# Refining a minibinder against a Chlamydiifrater DUF5070 protein

The starting design is a 68-residue minibinder that lays its second and third helices, along with flanking loops, against a DUF5070 domain-containing protein from Chlamydiifrater. All structures and outcomes here are computed, and none has been tested experimentally.

Target sequence: MRITIHLEQKRFFRRSGYILFEDLISEEEGLVLLKGIRKHLKDKNNDPRFSQDIYRLLPEIVALLRKRKLGQIAVELSGRSSLALVGDLFVENAQQGSFYSISSDEGSSNDVLSLSGKLQRTLKSDSADCYLVLYLNSLEHKCCGIYFSDSLPENMSFLLPGEAALCLAFSDRGSNAASPLFK

Starting design: KKLTDKELKKIFKKLKKKYKKYPDFSPEAYKIFQEMAALAYLAAKLGNFKLAREIKKVAQEPFRVKVE

Structure prediction before any mutation:
Amino acid sequence: MRITIHLEQKRFFRRSGYILFEDLISEEEGLVLLKGIRKHLKDKNNDPRFSQDIYRLLPEIVALLRKRKLGQIAVELSGRSSLALVGDLFVENAQQGSFYSISSDEGSSNDVLSLSGKLQRTLKSDSADCYLVLYLNSLEHKCCGIYFSDSLPENMSFLLPGEAALCLAFSDRGSNAASPLFK
Amino acid sequence: KKLTDKELKKIFKKLKKKYKKYPDFSPEAYKIFQEMAALAYLAAKLGNFKLAREIKKVAQEPFRVKVE
Repeated sequence: MRITIHLEQKRFFRRSGYILFEDLISEEEGLVLLKGIRKHLKDKNNDPRFSQDIYRLLPEIVALLRKRKLGQIAVELSGRSSLALVGDLFVENAQQGSFYSISSDEGSSNDVLSLSGKLQRTLKSDSADCYLVLYLNSLEHKCCGIYFSDSLPENMSFLLPGEAALCLAFSDRGSNAASPLFK
Repeated sequence: KKLTDKELKKIFKKLKKKYKKYPDFSPEAYKIFQEMAALAYLAAKLGNFKLAREIKKVAQEPFRVKVE
């Protein structure tokens, strides 16, 4: 699959702080990865500590990023010479209440609904240079992803029931010597 | 007070029409996208997930980089 980033699209990203890509991965690739992540979490008794930095334990994540050039896109959008994958977070909206907002009235934390806020807090980074929300399943449109540089508004970073995403953070200031590098 | 499916669909139709006035990846289309995203979020909060998915899909169309 070939992806071309034009000057006008880079300007849009710089101005808006985000850009959407269609067909970053195939539907089959998304579902296979989703199944692998779910098995990983089940094997860890659904401990939320294992919903992050999954790329360290599931080599298929980095393999997919390289096959589909998803890290190279982050490099081109950020304008850096290279970026390291410094963290990830898996988020899933289970059908019974994950969207929350309508049927549940939790006296809850505002950050439960914000993908960008959850990602930043979980990754313990003041800022990465580029983030990717990679949707692993969707019944209504092709598998897609949103790259962003700082934050997304909450109304742009929600998951509908049944949707799942792998959120990835890329930085030119990799905190780990072993962090996968993209050019 | 409650917001109806008819009201959401009416607003959605209006926003879809406004998209046609502006180039893809334009600042004007970006403002419409933000309105569409807010509408999708509201539809989902009100339990109309089918409508929320439709709005989300249409909202993203001017900002997709398509593969050949």

The binder's helix 2 runs from target Arg15 past Tyr18 and Met156 to Phe99, while helix 3 meets target Leu160, Pro161 and Leu20. The binder's tail follows the target strand from Ile19 to Glu22. Each candidate is made from the best design so far, called the parent, and compared with it.

## 1. F25K, Q34N and F49P

Predicted binding for the F25K, Q34N and F49P candidate is weaker than for the parent. In the parent, binder Phe25 rests against target Gln9, Phe12 and Ile19, Gln34 grazes target Asn155, and Phe49 meets target Pro161. The candidate cannot be placed reliably. Losing two aromatic rings or putting proline in helix 3 could be responsible, but the effects cannot be separated.

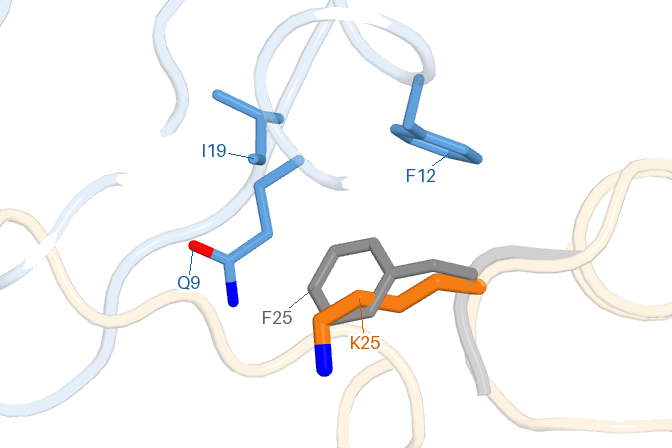
F25K, overlaid on the parent's pose, with the old side chain gray, the new one orange, and target Gln9, Phe12 and Ile19 blue. Here and below, any dashes link polar atoms that lie close in one sampled model; the text goes by what most predictions agree on, which may be fewer bonds.

## 2. K56H

K56H is predicted to be of little consequence for binding. Binder Lys56 forms a salt bridge with target Glu163 and a hydrogen bond to the backbone of target Phe158. Histidine instead leans against Phe158, as binder Ala40 now does, perhaps offsetting the lost polar contacts. The parent stays.

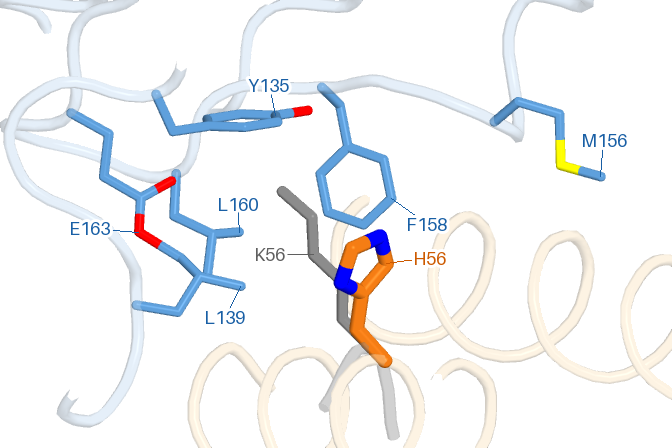
K56H near target Tyr135, Phe158 and Glu163.

## 3. Y41K, R64K and V67K

With Y41K, R64K and V67K, the modelled binder grips about as tightly as the parent. Position 41 gives up close packing against target Phe99, Asn155 and Phe158, and position 64 loses its salt bridge to target Glu22. Position 67 trades target Ile3 for Asp23. Gains and losses may cancel, and none of these edits is adopted here.

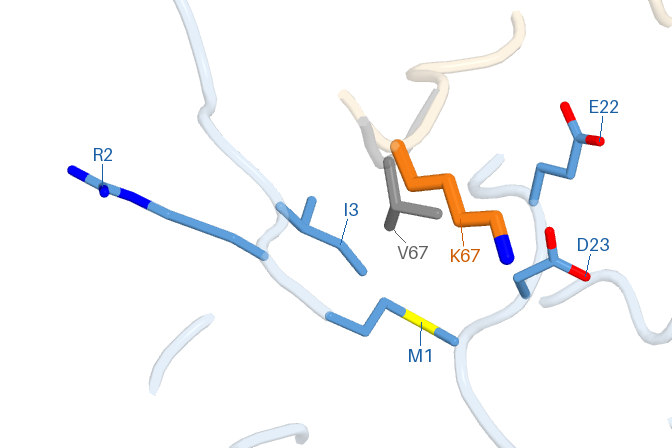
V67K near target Met1, Ile3 and Asp23.

## 4. K45F

Computed affinity is roughly maintained after K45F. Both lysine and phenylalanine at this helix 2 position lie against target Phe99, so the ring seems to add little over lysine's hydrocarbon stem. The edit is set aside.

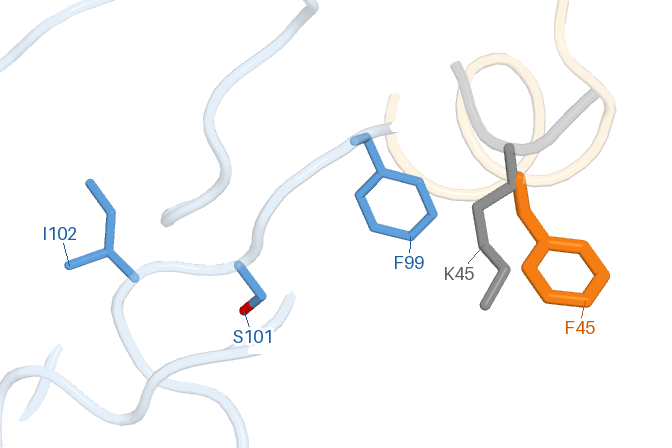
K45F beside target Phe99, Ser101 and Ile102.

## 5. Q60D

Q60D leaves predicted binding essentially flat. Like glutamine, the shorter aspartate on helix 3 touches target Leu20, and its charge finds no new partner. The parent is retained.

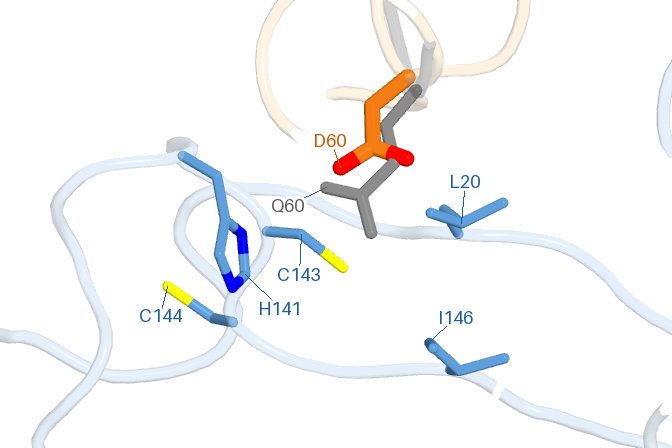
Q60D near target Leu20 and His141.

## 6. V65N

Against the parent, V65N is predicted to give a largely unchanged binder. Asparagine keeps valine's contacts with target Gln9, Ile19 and Phe21, and hydrogen-bonds to Gln9 and the backbone of target Leu20. Those bonds may just repay the cost of taking a polar group out of water. Valine stays.

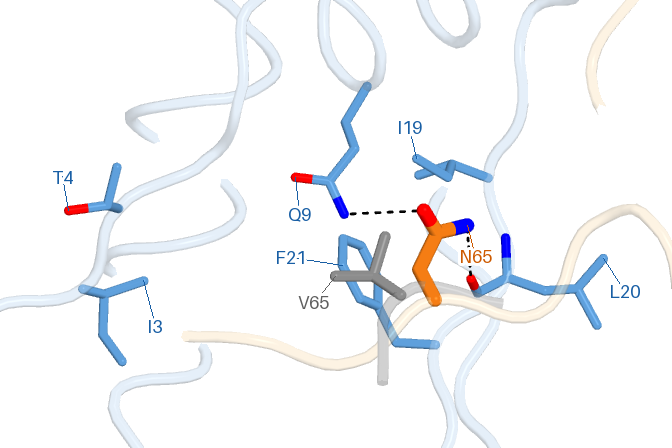
V65N among target Gln9, Ile19, Leu20 and Phe21.

## 7. F49K

Modelled binding strength for F49K is lower than for the parent. Binder Phe49 sits against target Pro161, a common pairing of an aromatic face with a proline ring. The lysine candidate yields no trustworthy arrangement and is dropped, suggesting that this patch favors the nonpolar ring over a flexible, charged chain.

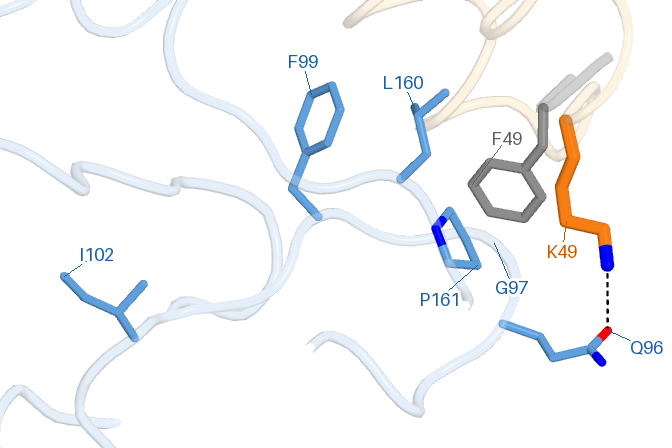
F49K near target Gln96, Phe99 and Pro161.

## 8. F33L

F33L is computed to harm binding. Binder Phe33 reaches from helix 2 to target Tyr18 and Met156, and with leucine the binder's placement becomes uncertain. Hydrophobicity alone is apparently insufficient here, and the ring's size or flatness may matter. Phenylalanine remains.

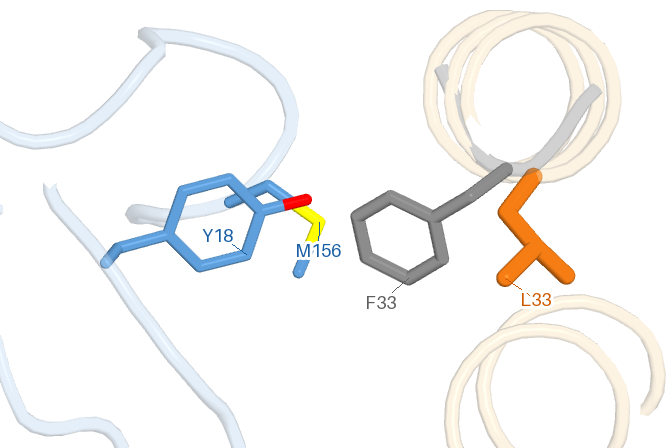
F33L with target Tyr18 and Met156.

## 9. P27D, A37M and K45W

The candidate carrying P27D, A37M and K45W is predicted to grip the target more tightly. Where binder Pro27 simply touches target Arg15, aspartate forms a salt bridge. Binder Met37 lies against target Met156 and Phe158, whereas alanine meets Asn155 and Met156. Binder Trp45 loses lysine's contact with target Phe99 and only brushes Val112.

The charge pair and the larger nonpolar side chain at 37 are plausible contributors, though neither is tested alone. All three edits pass into the new parent.

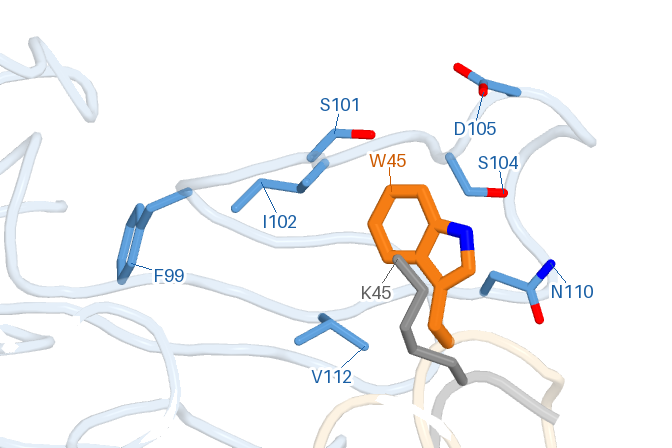
K45W near target Phe99 and Val112.

## 10. A40I, A44S and K66M

Expected affinity decreases following A40I, A44S and K66M. All three positions make only glancing contacts before and after. The losses appear elsewhere: binder Met37, Tyr41 and Lys56 stop packing against target Met156, Asn155 and Phe158, respectively. Peripheral edits can apparently unsettle other contacts, and the set is discarded.

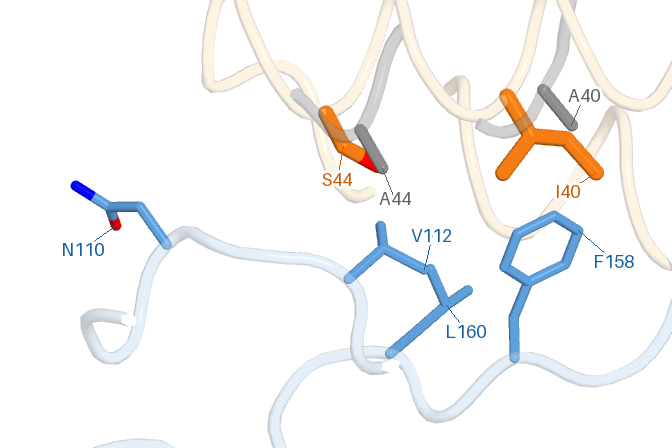
A44S and A40I near target Val112, Phe158 and Leu160.

## 11. Y41M

Y41M brings predicted binding down. In this parent, binder Tyr41 spans target Val112, Asn155 and Phe158, while methionine meets Glu154 and Phe158. Binder Val67 also loses touch with target Asp23 and Leu24. The broad ring may cover this surface better, although the even result with Y41K among other edits cautions against calling it essential. Tyrosine stays.

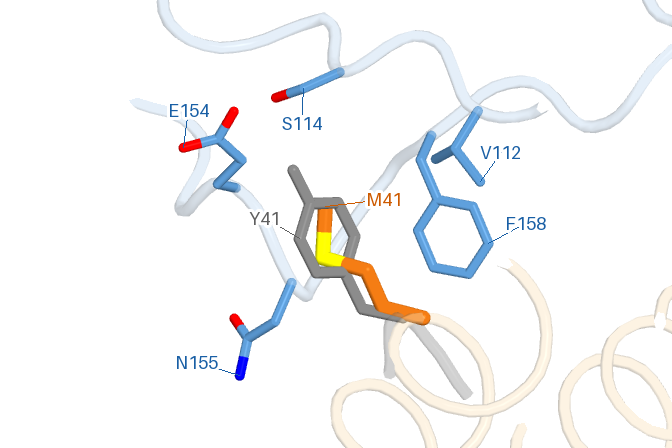
Y41M beside target Glu154, Asn155 and Phe158.

## 12. Q60E

Q60E is predicted to make a better binder than the parent. Glutamate keeps the contact with target Leu20 and adds packing and a hydrogen bond with His141. Nearby, binder Arg53 gains a salt bridge to target Glu140, and binder Arg64 bonds to that residue's backbone.

Since aspartate makes little difference on the starting design, the site probably rewards a carboxylate with glutamate's extra reach, though the two parents differ. Q60E is carried forward.

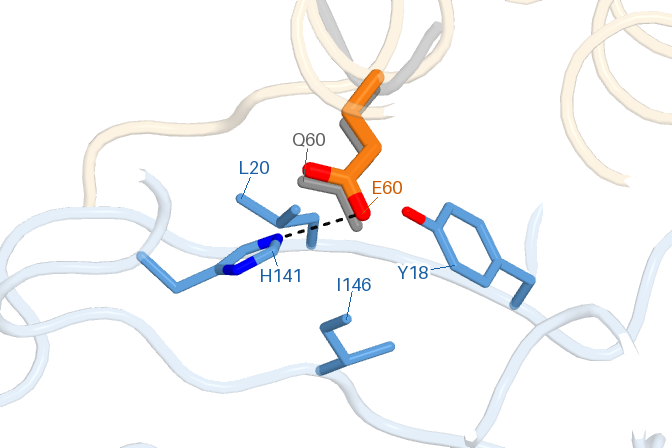
Q60E with target Leu20 and His141.

## 13. M37P, F49Y and R53K

Computed binding strength with M37P, F49Y and R53K is far below the parent's. The edited residues originally contact target Met156, the patch around Phe99 and Pro161, and Glu140, respectively. No dependable complex emerges, and the candidate is rejected. Proline within helix 2 is a natural suspect because it interrupts backbone hydrogen bonding, but the other edits may contribute.

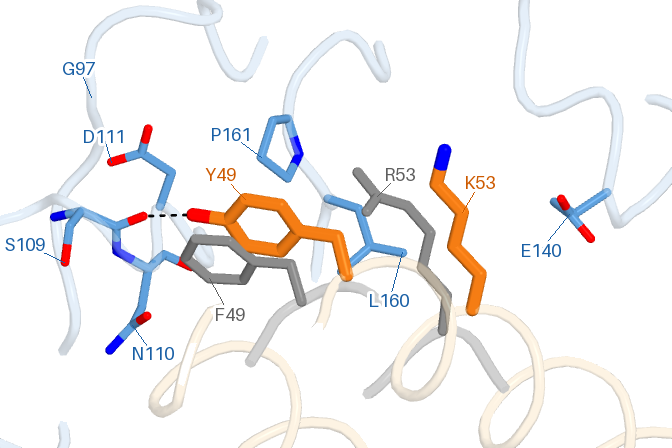
F49Y and R53K near target Glu140, Leu160 and Pro161.

## 14. D27Y, Y41E and A52L

Together, D27Y, Y41E and A52L are predicted to be very harmful to binding. They remove the salt bridge to target Arg15, put an acid where tyrosine hydrogen-bonds to target Glu154, and add bulk against target Leu160. Lost attraction, repulsion and crowding are all possible, but without a reliable structure they remain guesses. The parent stands.

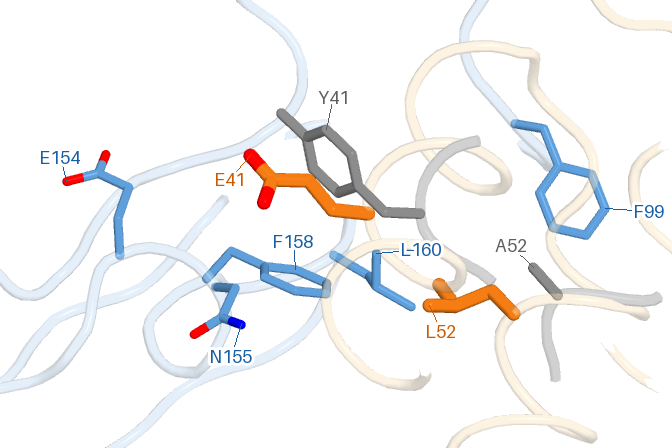
Y41E and A52L near target Glu154, Phe158 and Leu160.

## 15. R64Y

The R64Y form holds the target less tightly in the prediction. Binder Arg64 touches target Leu20 and bonds to the backbone of Glu140, whereas tyrosine lies against target Glu22, Lys142 and Cys143. The hydrogen bond from binder Glu60 to target His141 also disappears, so the new packing seems a poor exchange for this polar network. Arginine is kept.

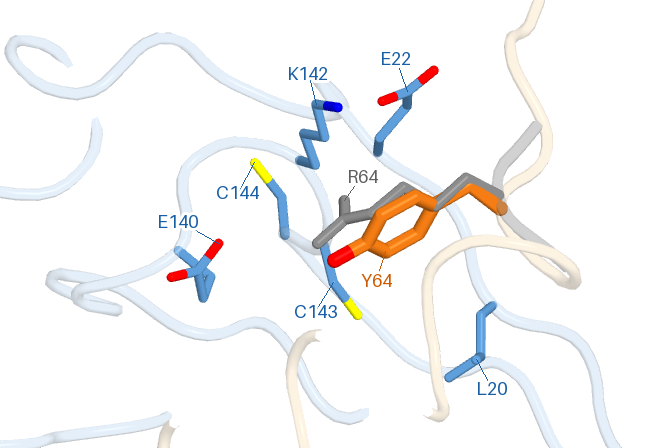
R64Y among target Glu22, Glu140, Lys142 and Cys143.

## 16. Y30F

Modelled affinity increases following Y30F. The ring still nestles against target Phe12, Ser16 and Tyr18, but the hydrogen bond to the Ser16 backbone goes with the hydroxyl. Farther away, binder Val67 gains contact with target Ile73. In the largely aromatic surroundings of position 30, burying a hydroxyl may cost more than its bond returns. Y30F joins the parent.

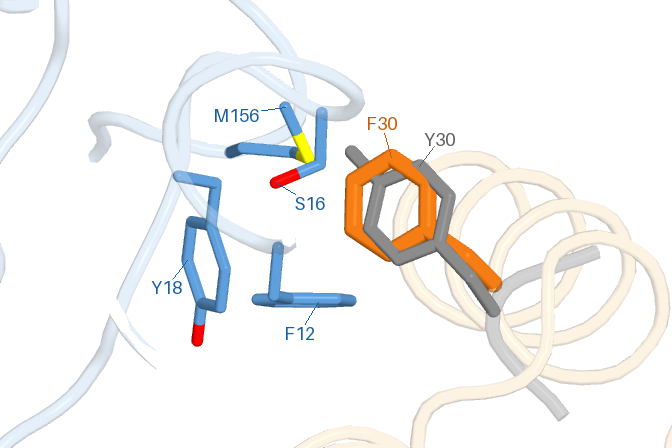
Y30F with target Phe12, Ser16, Tyr18 and Met156.

## 17. V67K

With V67K, predicted binding goes up. Valine rests against target Ile3, Phe21 and Ile73, while lysine only skims Met1, Glu22 and Asp23. Elsewhere, binder Phe25 gains contacts with target Gln9 and Ile19, and binder Asp27 adds packing against target Arg15. Attraction to the two acidic residues is possible, but the local contacts do not clearly explain the gain. The edit is kept.

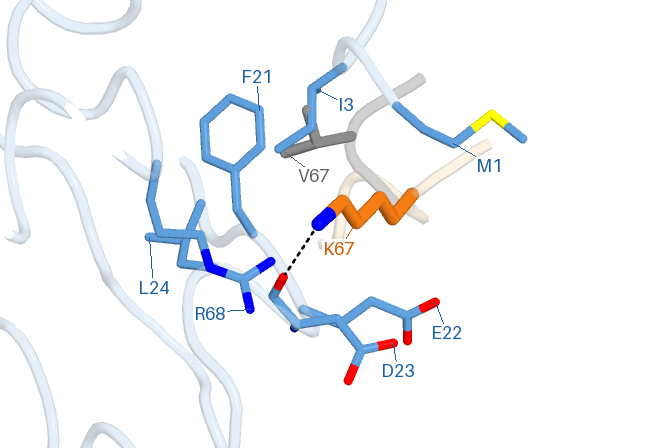
V67K near target Met1, Glu22 and Asp23.

## The resulting design and what the target favors

The best design combines P27D, Y30F, A37M, K45W, Q60E and V67K. It is predicted to bind far better than the start, with a confidently modelled interface.

Final sequence: KKLTDKELKKIFKKLKKKYKKYPDFSDEAFKIFQEMMALAYLAAWLGNFKLAREIKKVAEEPFRVKKE

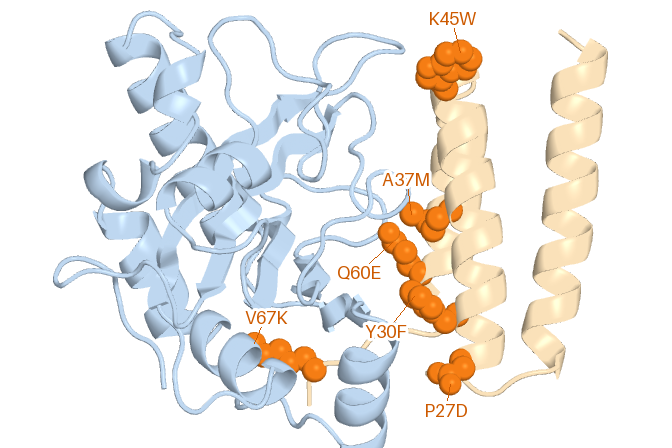
The final complex, with the target pale blue, the binder pale orange, and side chains that differ from the start as orange spheres.

The predictions favor an aromatic foundation. Binder Phe25, Phe30 and Phe33 cover the target surface around Phe12, Tyr18 and Met156, while Tyr41 meets target Phe158 and Phe49 meets target Pro161. Binder Met37 adds nonpolar packing, though it is supported only jointly with Asp27 and Trp45.

Around that foundation, the favored design places Asp27 opposite target Arg15 and a long acid, Glu60, within reach of target His141. It keeps arginines at 53 and 64 and prefers lysine to valine at 67. Position 65 holds the tail to the target strand through backbone bonds with either valine or asparagine, and positions 45 and 56 also tolerate some change.

The predictions discourage swapping the rings at 33, 41 or 49 for nonaromatic chains, or putting tyrosine at 64. On the weaker evidence of combined edits, they also argue against proline at 37 or 49, extra bulk at 40 or 52, and an acid facing target Glu154.